Scientist: The target is an integrase from Eubacteriales, possibly just one domain of it: MGCATGGGDGVTLSQAFDLFRRQKEIDGLNDNSITTYCRVISLFLDAVGRDLPVSDLTYDSVADYIIFVRRKGVSRATVATYVRNVKIFLRWLDTEERLSFNPLKIKVPKSPKKQVHQYSDSEIRLIFDTVKTTVPWITARNRAIIALMLDSGIRQCEVVGLLQSNIDREKMVMKITGKGAKDRMVSLGVVACQFLDYYLSICPYRDGPQVFYERRGQPITGNCVRVFVNRLQNKLGFELSSHKLRHNFATNYCLDHIRKNGQSDVYNLSILMGHESIETTKRYEHFAHEIVAAEGGISHLDHVWEMG
The starting design, our first reference, is a 68-residue minibinder: MYSRRSSYSSLLLNIFFRFLEEAFKEFRSSSSGSDDNGGSSSDKKKDKKKFKRWKKRAKKYLKRLKKL

A model of the two together, with the target as the first chain:
Amino acid sequence: MGCATGGGDGVTLSQAFDLFRRQKEIDGLNDNSITTYCRVISLFLDAVGRDLPVSDLTYDSVADYIIFVRRKGVSRATVATYVRNVKIFLRWLDTEERLSFNPLKIKVPKSPKKQVHQYSDSEIRLIFDTVKTTVPWITARNRAIIALMLDSGIRQCEVVGLLQSNIDREKMVMKITGKGAKDRMVSLGVVACQFLDYYLSICPYRDGPQVFYERRGQPITGNCVRVFVNRLQNKLGFELSSHKLRHNFATNYCLDHIRKNGQSDVYNLSILMGHESIETTKRYEHFAHEIVAAEGGISHLDHVWEMG
Amino acid sequence: MYSRRSSYSSLLLNIFFRFLEEAFKEFRSSSSGSDDNGGSSSDKKKDKKKFKRWKKRAKKYLKRLKKL
């Protein structure tokens, strides 16, 4: 019967992480996303102890890790990303092995508010691939929400409040009701409309007045959107939020106008974003100019090569 | 008619077209593997026409975007 050591102490953090990585591979994450998870979470394992039994992990162990990461001299955004990924791992681990503390209580450190962001084409493709669920109409719903936010930059609360009567498919506009019952008209792109209409064509609740529904047939909530977006972020290995999708829209709006016309349209952008301050909107313009300037830079070697 | 093009129009349309193809393949596989619970052949024909319409729309927009 060999129970001399109390049944072997259970799973170590290193063993748990191997299972976590295997699960991400089974879930279909690409190699780059998995590599990012491995790099970030390995730092946690090194700091706490790779051979530590899961049963011995405490909240103080996580707090010490957060202090350690803060002392590395990386940006506050990077600190937040590291702690968020560890929280993801620990939440998963808690479902497999009960932790001695509630991982939901881990507070991700605040990062400076960045009002700018741009996703690459590969990141966009990964977002749409990773958002897949086992329920086809929910997959279509989530893809339509993402497409709409990428295309129009409307707020998450405006997405959840969207009524079918707000959409004019002849004029390709949406009437968006903001705070204080102030309406604005927002362009609806043809492609975003394709995602939306496909979703509605298979949504069981499409005859109701709302656009977006949760699984049981009630109108979708902001929490439902936050949950699926957070779940998606955890699988992606890079930051994703409704705020970042909206920032991405604003940046690309400016880029499109700068590339086509040599200048952005800050006034109309502020209107489309629901009366965003001109000051905030100018931050998107400045970021877009930085991107264009970096693209137009010519290194000495590149110049010599072109002449050659 | 109103036409709006963003930085992502071509990318998103290609993504949408791929997902339509996947959905259509799953529909065809389900129909040939067993008689569908949708019950009647009328419902299956309506669903098949719906997928074909969406596929045609996506291809049409993709061609227009490639010209731009």
How does it sit?

Colleague: Through a leading loop and two helices. In the binder's loop, R4 packs on the target's S187. At the top of helix 1, Y8 H-bonds to the target's N248, N252 and the backbone of Y119. Below it, L11, L12, L13, I15, F16, F19 and L20 lie along a largely greasy strip of the target that includes I124, F128, V191, F195 and Y198, while R18 forms a salt bridge with D129. On helix 2, W54, R57 and Y61 cover the target around Q194. All of this, structures and outcomes alike, comes from a prediction model; no assay has tested it, so real binding is unknown.

Scientist: Take F19W with L20Q, both on helix 1. Does the pair reduce how well the binder holds onto the target?

Colleague: Yes, the predicted hold is reduced, so the reference stays. F19 packs on the target's F128 and R143, and L20 on Y198. With the pair swapped, the model can't settle on a trustworthy placement, so there are no new contacts to read. Polar Q20 probably suits greasy Y198 less well than leucine, but the two swaps can't be separated.

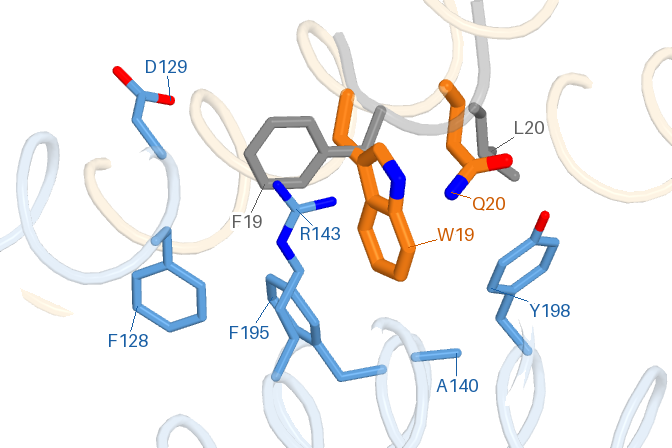
Close-up of F19W and L20Q, with old side chains in gray, new ones in orange and target residues including F128, R143, F195 and Y198 in blue. These views use one predicted model apiece and draw its polar contacts as dashes; the text goes by what most predictions agree on, which may be fewer bonds.

Scientist: Next, I15L with F24Y, also on helix 1. Which better describes this variant: a stronger binder than the reference, or a weaker one?

Colleague: A stronger one, by prediction, and both swaps are carried forward. The contacts say little about why. L15 packs on the target's R125 and F128 just as I15 does, and residue 24 has no steady target contact before or after. The one visible gain is next door, where the binder's F19 now also packs on F195.

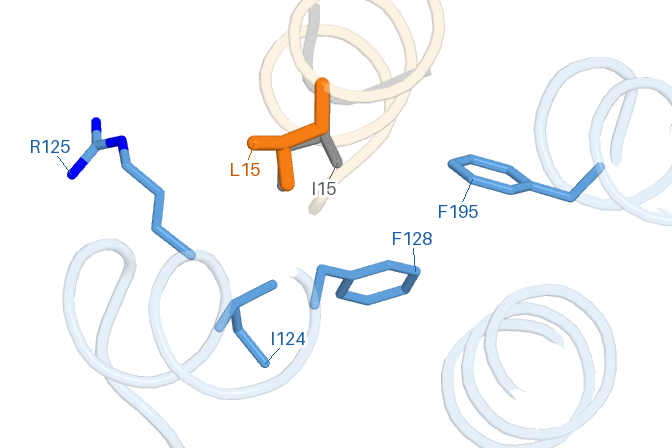
Close-up of I15L beside the target's I124, R125, F128 and F195.

Scientist: On that new reference, what is the net effect on binding of S6N in the loop plus L20Q on helix 1?

Colleague: A net loss in predicted binding, so neither is kept. S6 only grazes the target's D151, while L20 packs on Y198. The variant again has no placement the model trusts. L20Q is present in both failures so far, which makes it a suspect, though never on its own.

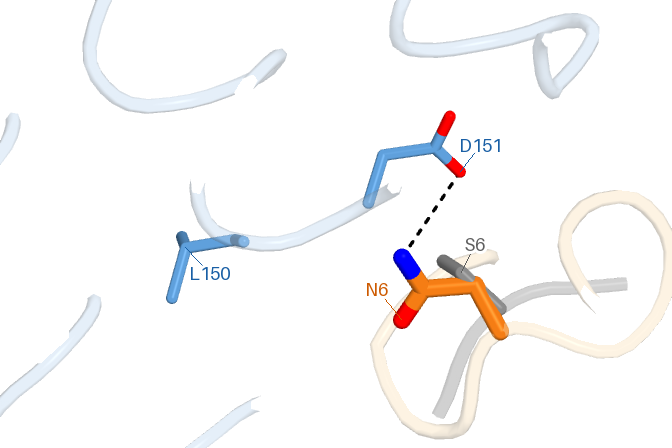
Close-up of S6N, with the target's L150 and D151.

Scientist: I'm worried that F19W together with W54F, on helix 2, might wreck binding. Should I be?

Colleague: Yes, binding is predicted to worsen, and the reference stands. F19 packs on the target's F128, R143 and F195; W54 packs on D197, Y198 and S201. The variant's own pose is too uncertain to show what replaces them. Tryptophan's extra bulk may not fit where F19 sits, but W54F changes at the same time.

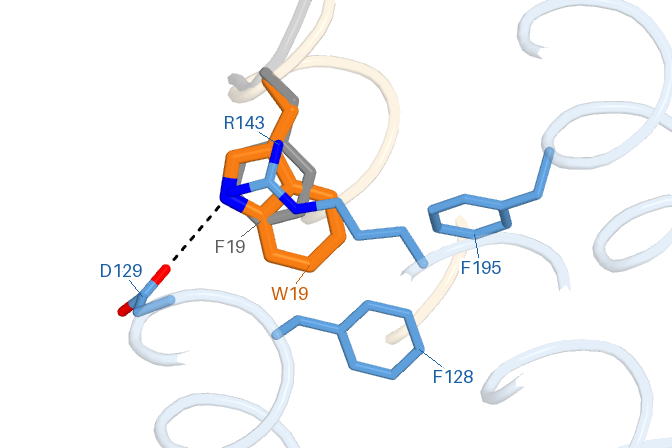
Close-up of F19W among the target's F128, D129, R143 and F195.

Scientist: Is complex formation favoured or disfavoured by R4H in the loop with F19D on helix 1?

Colleague: Strongly disfavoured, according to the model, and the reference is unchanged. R4 has a salt bridge with the target's D151 and packs on S187, while F19 has its greasy contacts with F128 and F195. No reliable pose emerges for the variant. A negative charge at 19 would likely sit badly against those aromatics, and close to the target's own D129. How much R4H adds is unknown.

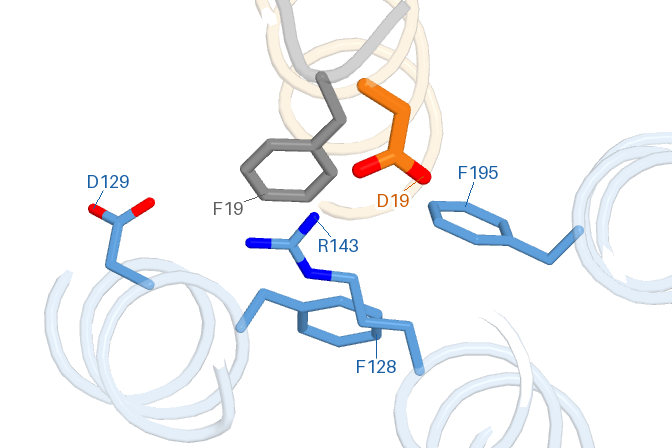
F19D laid onto the earlier design's pose, with the target's F128, D129, R143 and F195.

Scientist: Does the triple Y2H, F19W and A23L reduce how well the binder holds on?

Colleague: Yes, the expected hold drops by a large margin, and none of the three is kept. Y2 in the loop and A23 on helix 1 make only marginal contacts, with the target's M172 and S187 and with Y198 respectively. F19 is the one with real packing to lose. This is the third failure containing F19W, each time in different company, so excess bulk at 19 remains a reasonable guess.

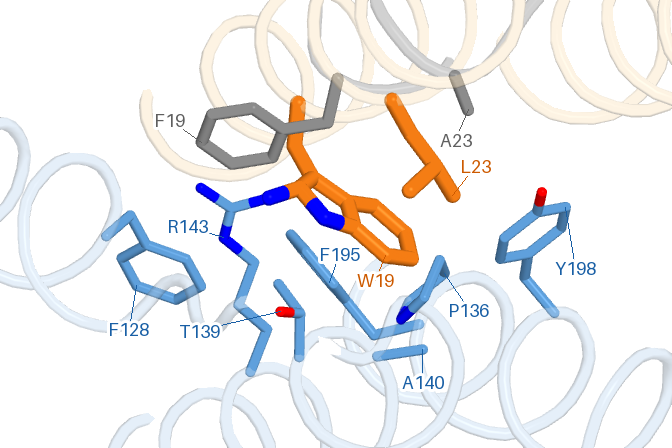
Close-up of F19W and A23L, with target residues including F128, R143, F195 and Y198.

Scientist: Now three loop swaps at once: S3L, R5F and S7R. A stronger binder than the reference, or a weaker one?

Colleague: Stronger, by prediction, and all three are carried forward. L3 and F5 both pack on the target's V190, which S3 barely reaches and R5 doesn't touch. S7 gives up its H-bond to D256 and its packing on N252, and R7 forms a salt bridge with D121 instead. The neighbouring R4 also gains H-bonds to S187. Greasy side chains on a valine and a positive charge on an aspartate are sensible matches, but the three can't be ranked.

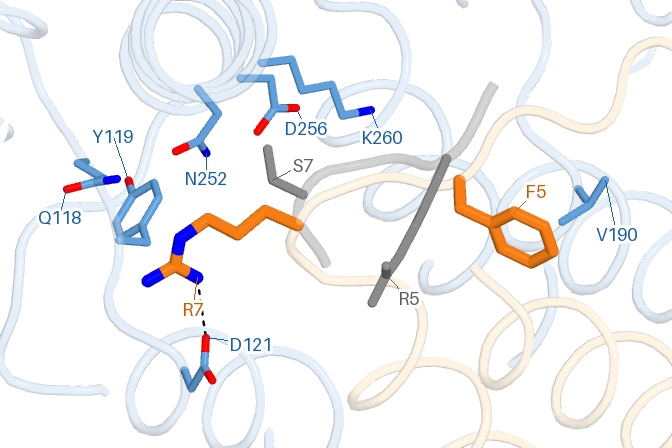
Close-up of R5F and S7R, with target residues including D121, V190, N252 and D256.

Scientist: What is the net effect of S6N with F27A, on helix 1?

Colleague: A net gain in predicted binding, so both join the reference. N6 H-bonds to the target's D151, where S6 has no steady contact. Residue 27 touches nothing on the target in either form, so the new H-bond is the likelier contributor. S6N also appears in an earlier failure, beside L20Q, which adds to the suspicion about L20Q.

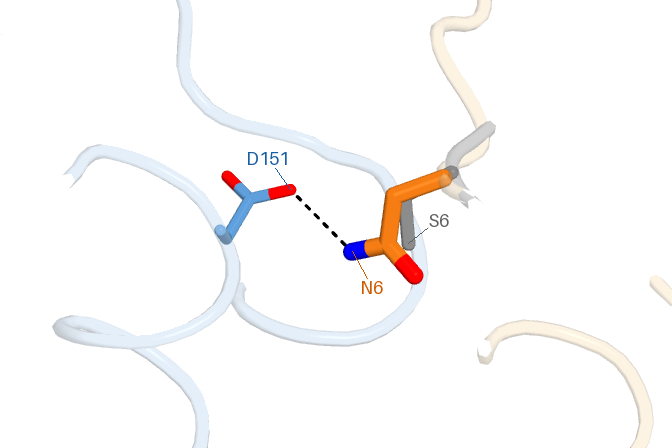
Close-up of S6N reaching the target's D151.

Scientist: I'm worried about Y2R, Y8L and F16Y together. Should I be?

Colleague: Yes, this variant is predicted to bind less well, and the reference stays. Y16 keeps the packing of F16 on the target's Q194, F195 and Y198, and residue 2 matters little either way. The large change is at 8: Y8 loses its H-bonds to N248, N252 and the backbone of Y119, and L8 only packs on L150. Leucine can't replace those H-bonds, which probably hurts. The N6 H-bond to D151 goes too.

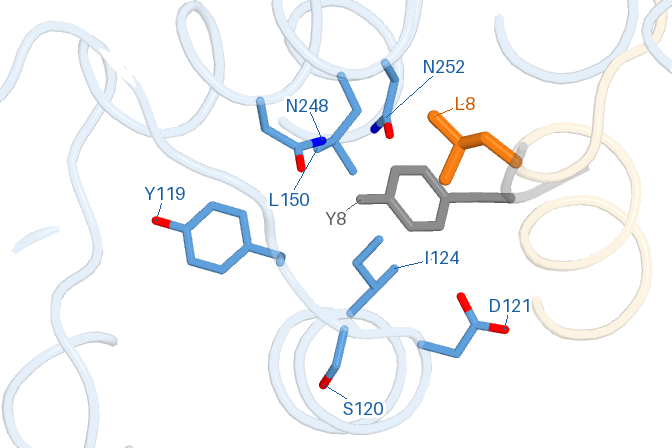
Close-up of Y8L, with target residues including Y119, L150, N248 and N252.

Scientist: Is complex formation favoured or disfavoured by F16E with F19Y?

Colleague: Neither; it is predicted to be about the same, so the reference isn't replaced. E16 H-bonds to the target's Q194 and still packs on F195, but lets go of Y198. Y19 keeps F128 and R143, drops F195, and gains H-bonds to D129. New polar contacts seem to offset the lost packing.

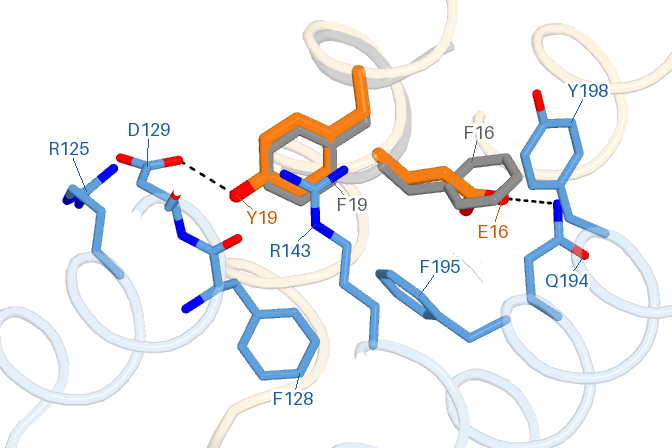
Close-up of F16E and F19Y, with target residues including F128, D129, Q194, F195 and Y198.

Scientist: Does L12I, on helix 1, with W54L, on helix 2, reduce the hold?

Colleague: No, the modelled hold is roughly unaffected, and the reference stands. I12 keeps the target's F128 and V191 and adds I124 and F195. L54 packs only on Y198, losing D197 and S201, though its backbone H-bonds to Q194. Gains at one site may be covering losses at the other.

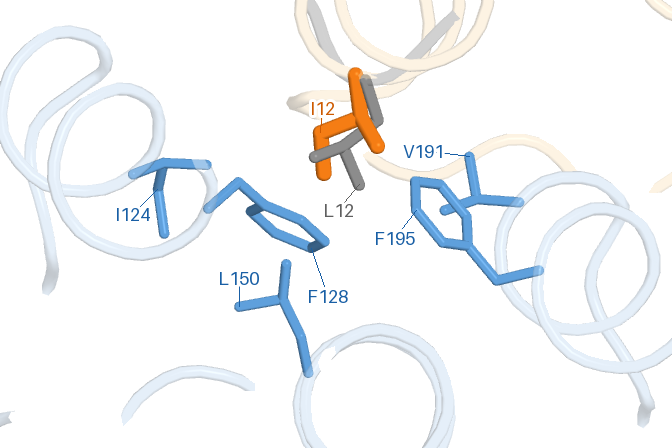
Close-up of L12I, with the target's I124, F128, L150, V191 and F195.

Scientist: L3Y in the loop with W54S: stronger than the reference, or weaker?

Colleague: Weaker, by prediction, so neither is kept. Y3 still packs on the target's V190, so that site looks little changed. S54 loses all the side-chain packing W54 has on Q194, D197, Y198 and S201, keeping just a backbone H-bond to Q194. Serine is probably too small to cover that patch.

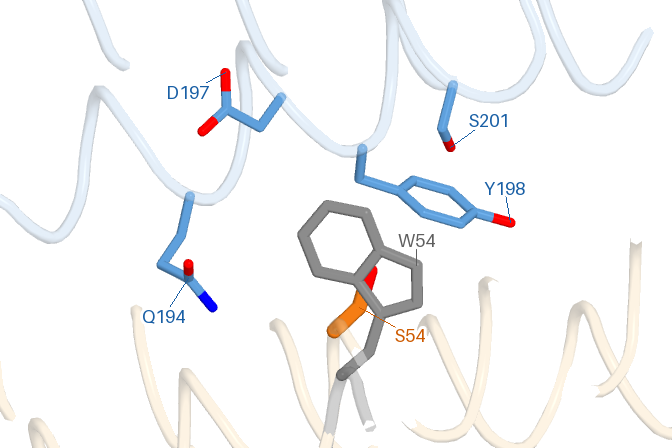
Close-up of W54S, with the target's Q194, D197, Y198 and S201.

Scientist: What is the net effect of R7N in the loop with R18N on helix 1?

Colleague: A large net loss in predicted binding; the reference stays. R7 has a salt bridge with the target's D121, and R18 has one with D129. Neutral asparagine can form neither: N7 only brushes the target, and N18 has no steady contact. The whole pose shifts, and N6 loses D151 as well.

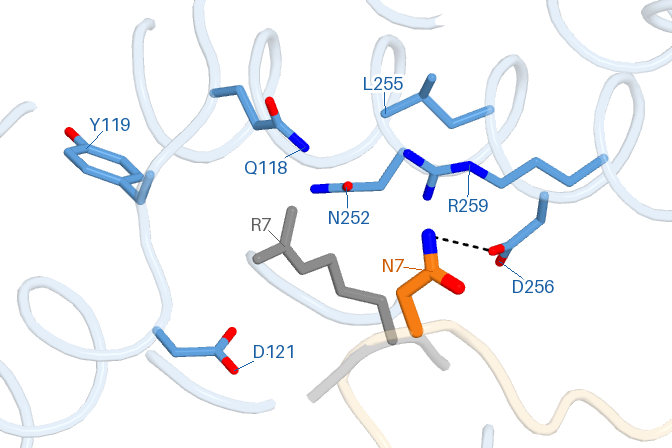
Close-up of R7N, with target residues including D121, N252, D256 and R259.

Scientist: I'm worried Y8H with L12P might wreck binding. Should I be?

Colleague: Yes, binding is predicted to be far worse, and the reference is untouched. Y8 brings its H-bonds to the target's N248 and N252, and L12 its packing on F128 and V191. The variant has no dependable pose. Proline tends to break helices, and position 12 is inside helix 1, so L12P is a likely culprit, though Y8H isn't cleared.

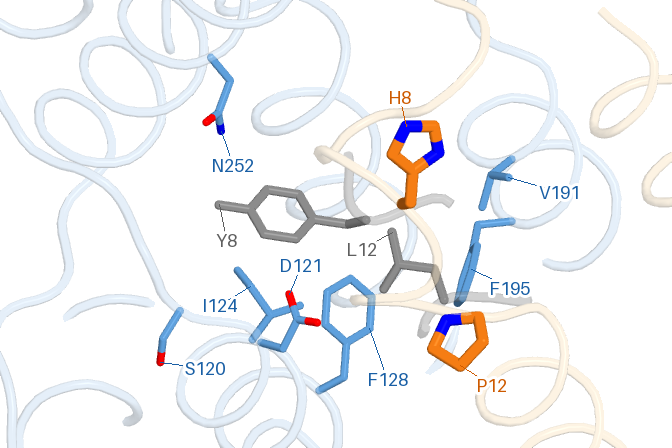
Y8H and L12P laid onto the earlier design's pose, with target residues including I124, F128, V191 and N252.

Scientist: Then W54F by itself. Is complex formation favoured or disfavoured?

Colleague: Favoured, by prediction, and F54 is carried forward. It still packs on the target's D197, Y198 and S201, gives up packing on Q194, and gains a backbone H-bond to Q194. L54 and S54 show that same H-bond without a gain, so it can't be the whole story. Perhaps a smaller aromatic simply fits better; the contacts don't settle it.

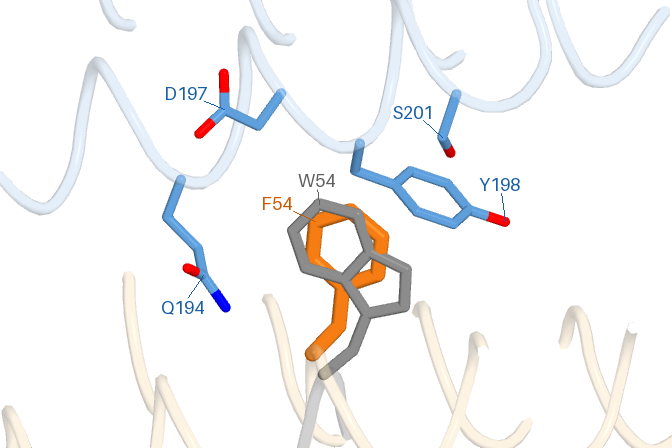
Close-up of W54F, with the target's Q194, D197, Y198 and S201.

Scientist: So which design comes out best overall?

Colleague: This one, predicted to be far better than the start. It carries S3L, R5F, S6N, S7R, I15L, F24Y, F27A and W54F: MYLRFNRYSSLLLNLFFRFLEEAYKEARSSSSGSDDNGGSSSDKKKDKKKFKRFKKRAKKYLKRLKKL

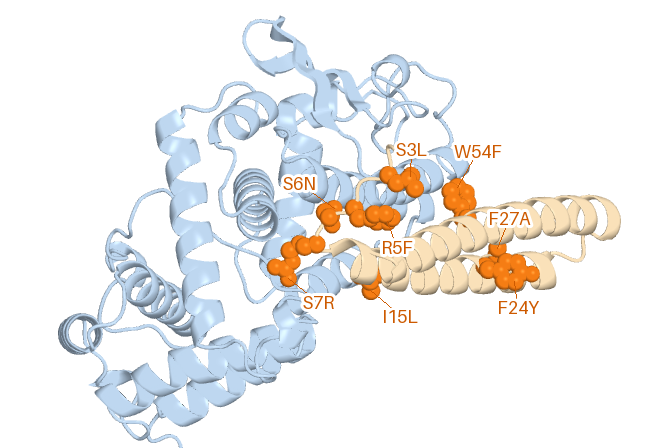
The whole final complex, target in pale blue and binder in pale orange, with side chains that differ from the start as orange spheres.

Scientist: What does this target want from a binder, then?

Colleague: The predictions favor three things. First, a greasy face on helix 1, with L12, L15, F16, F19 and L20 against the target's F128, V191, F195 and Y198. Position 19 is the touchy one: F works, Y holds level alongside F16E, and every variant with W or D does worse, though always with other swaps present. Position 16 is more tolerant. Keep L20 greasy, since both designs with Q there fail, and keep proline out of the helix.

Second, polar and charged partners around that face: R7 for D121, R18 for D129, R4 and N6 for D151, and Y8 for N248 and N252. Losing R7 and R18 together costs a lot, and both designs that replace Y8 do worse, again in company.

Third, well-filled edges. L3 and F5 cover V190, and an aromatic at 54 covers D197, Y198 and S201. F54 is the only swap here tested alone, so it is the cleanest lesson; serine there looks too small. The rest are leads worth testing one swap at a time.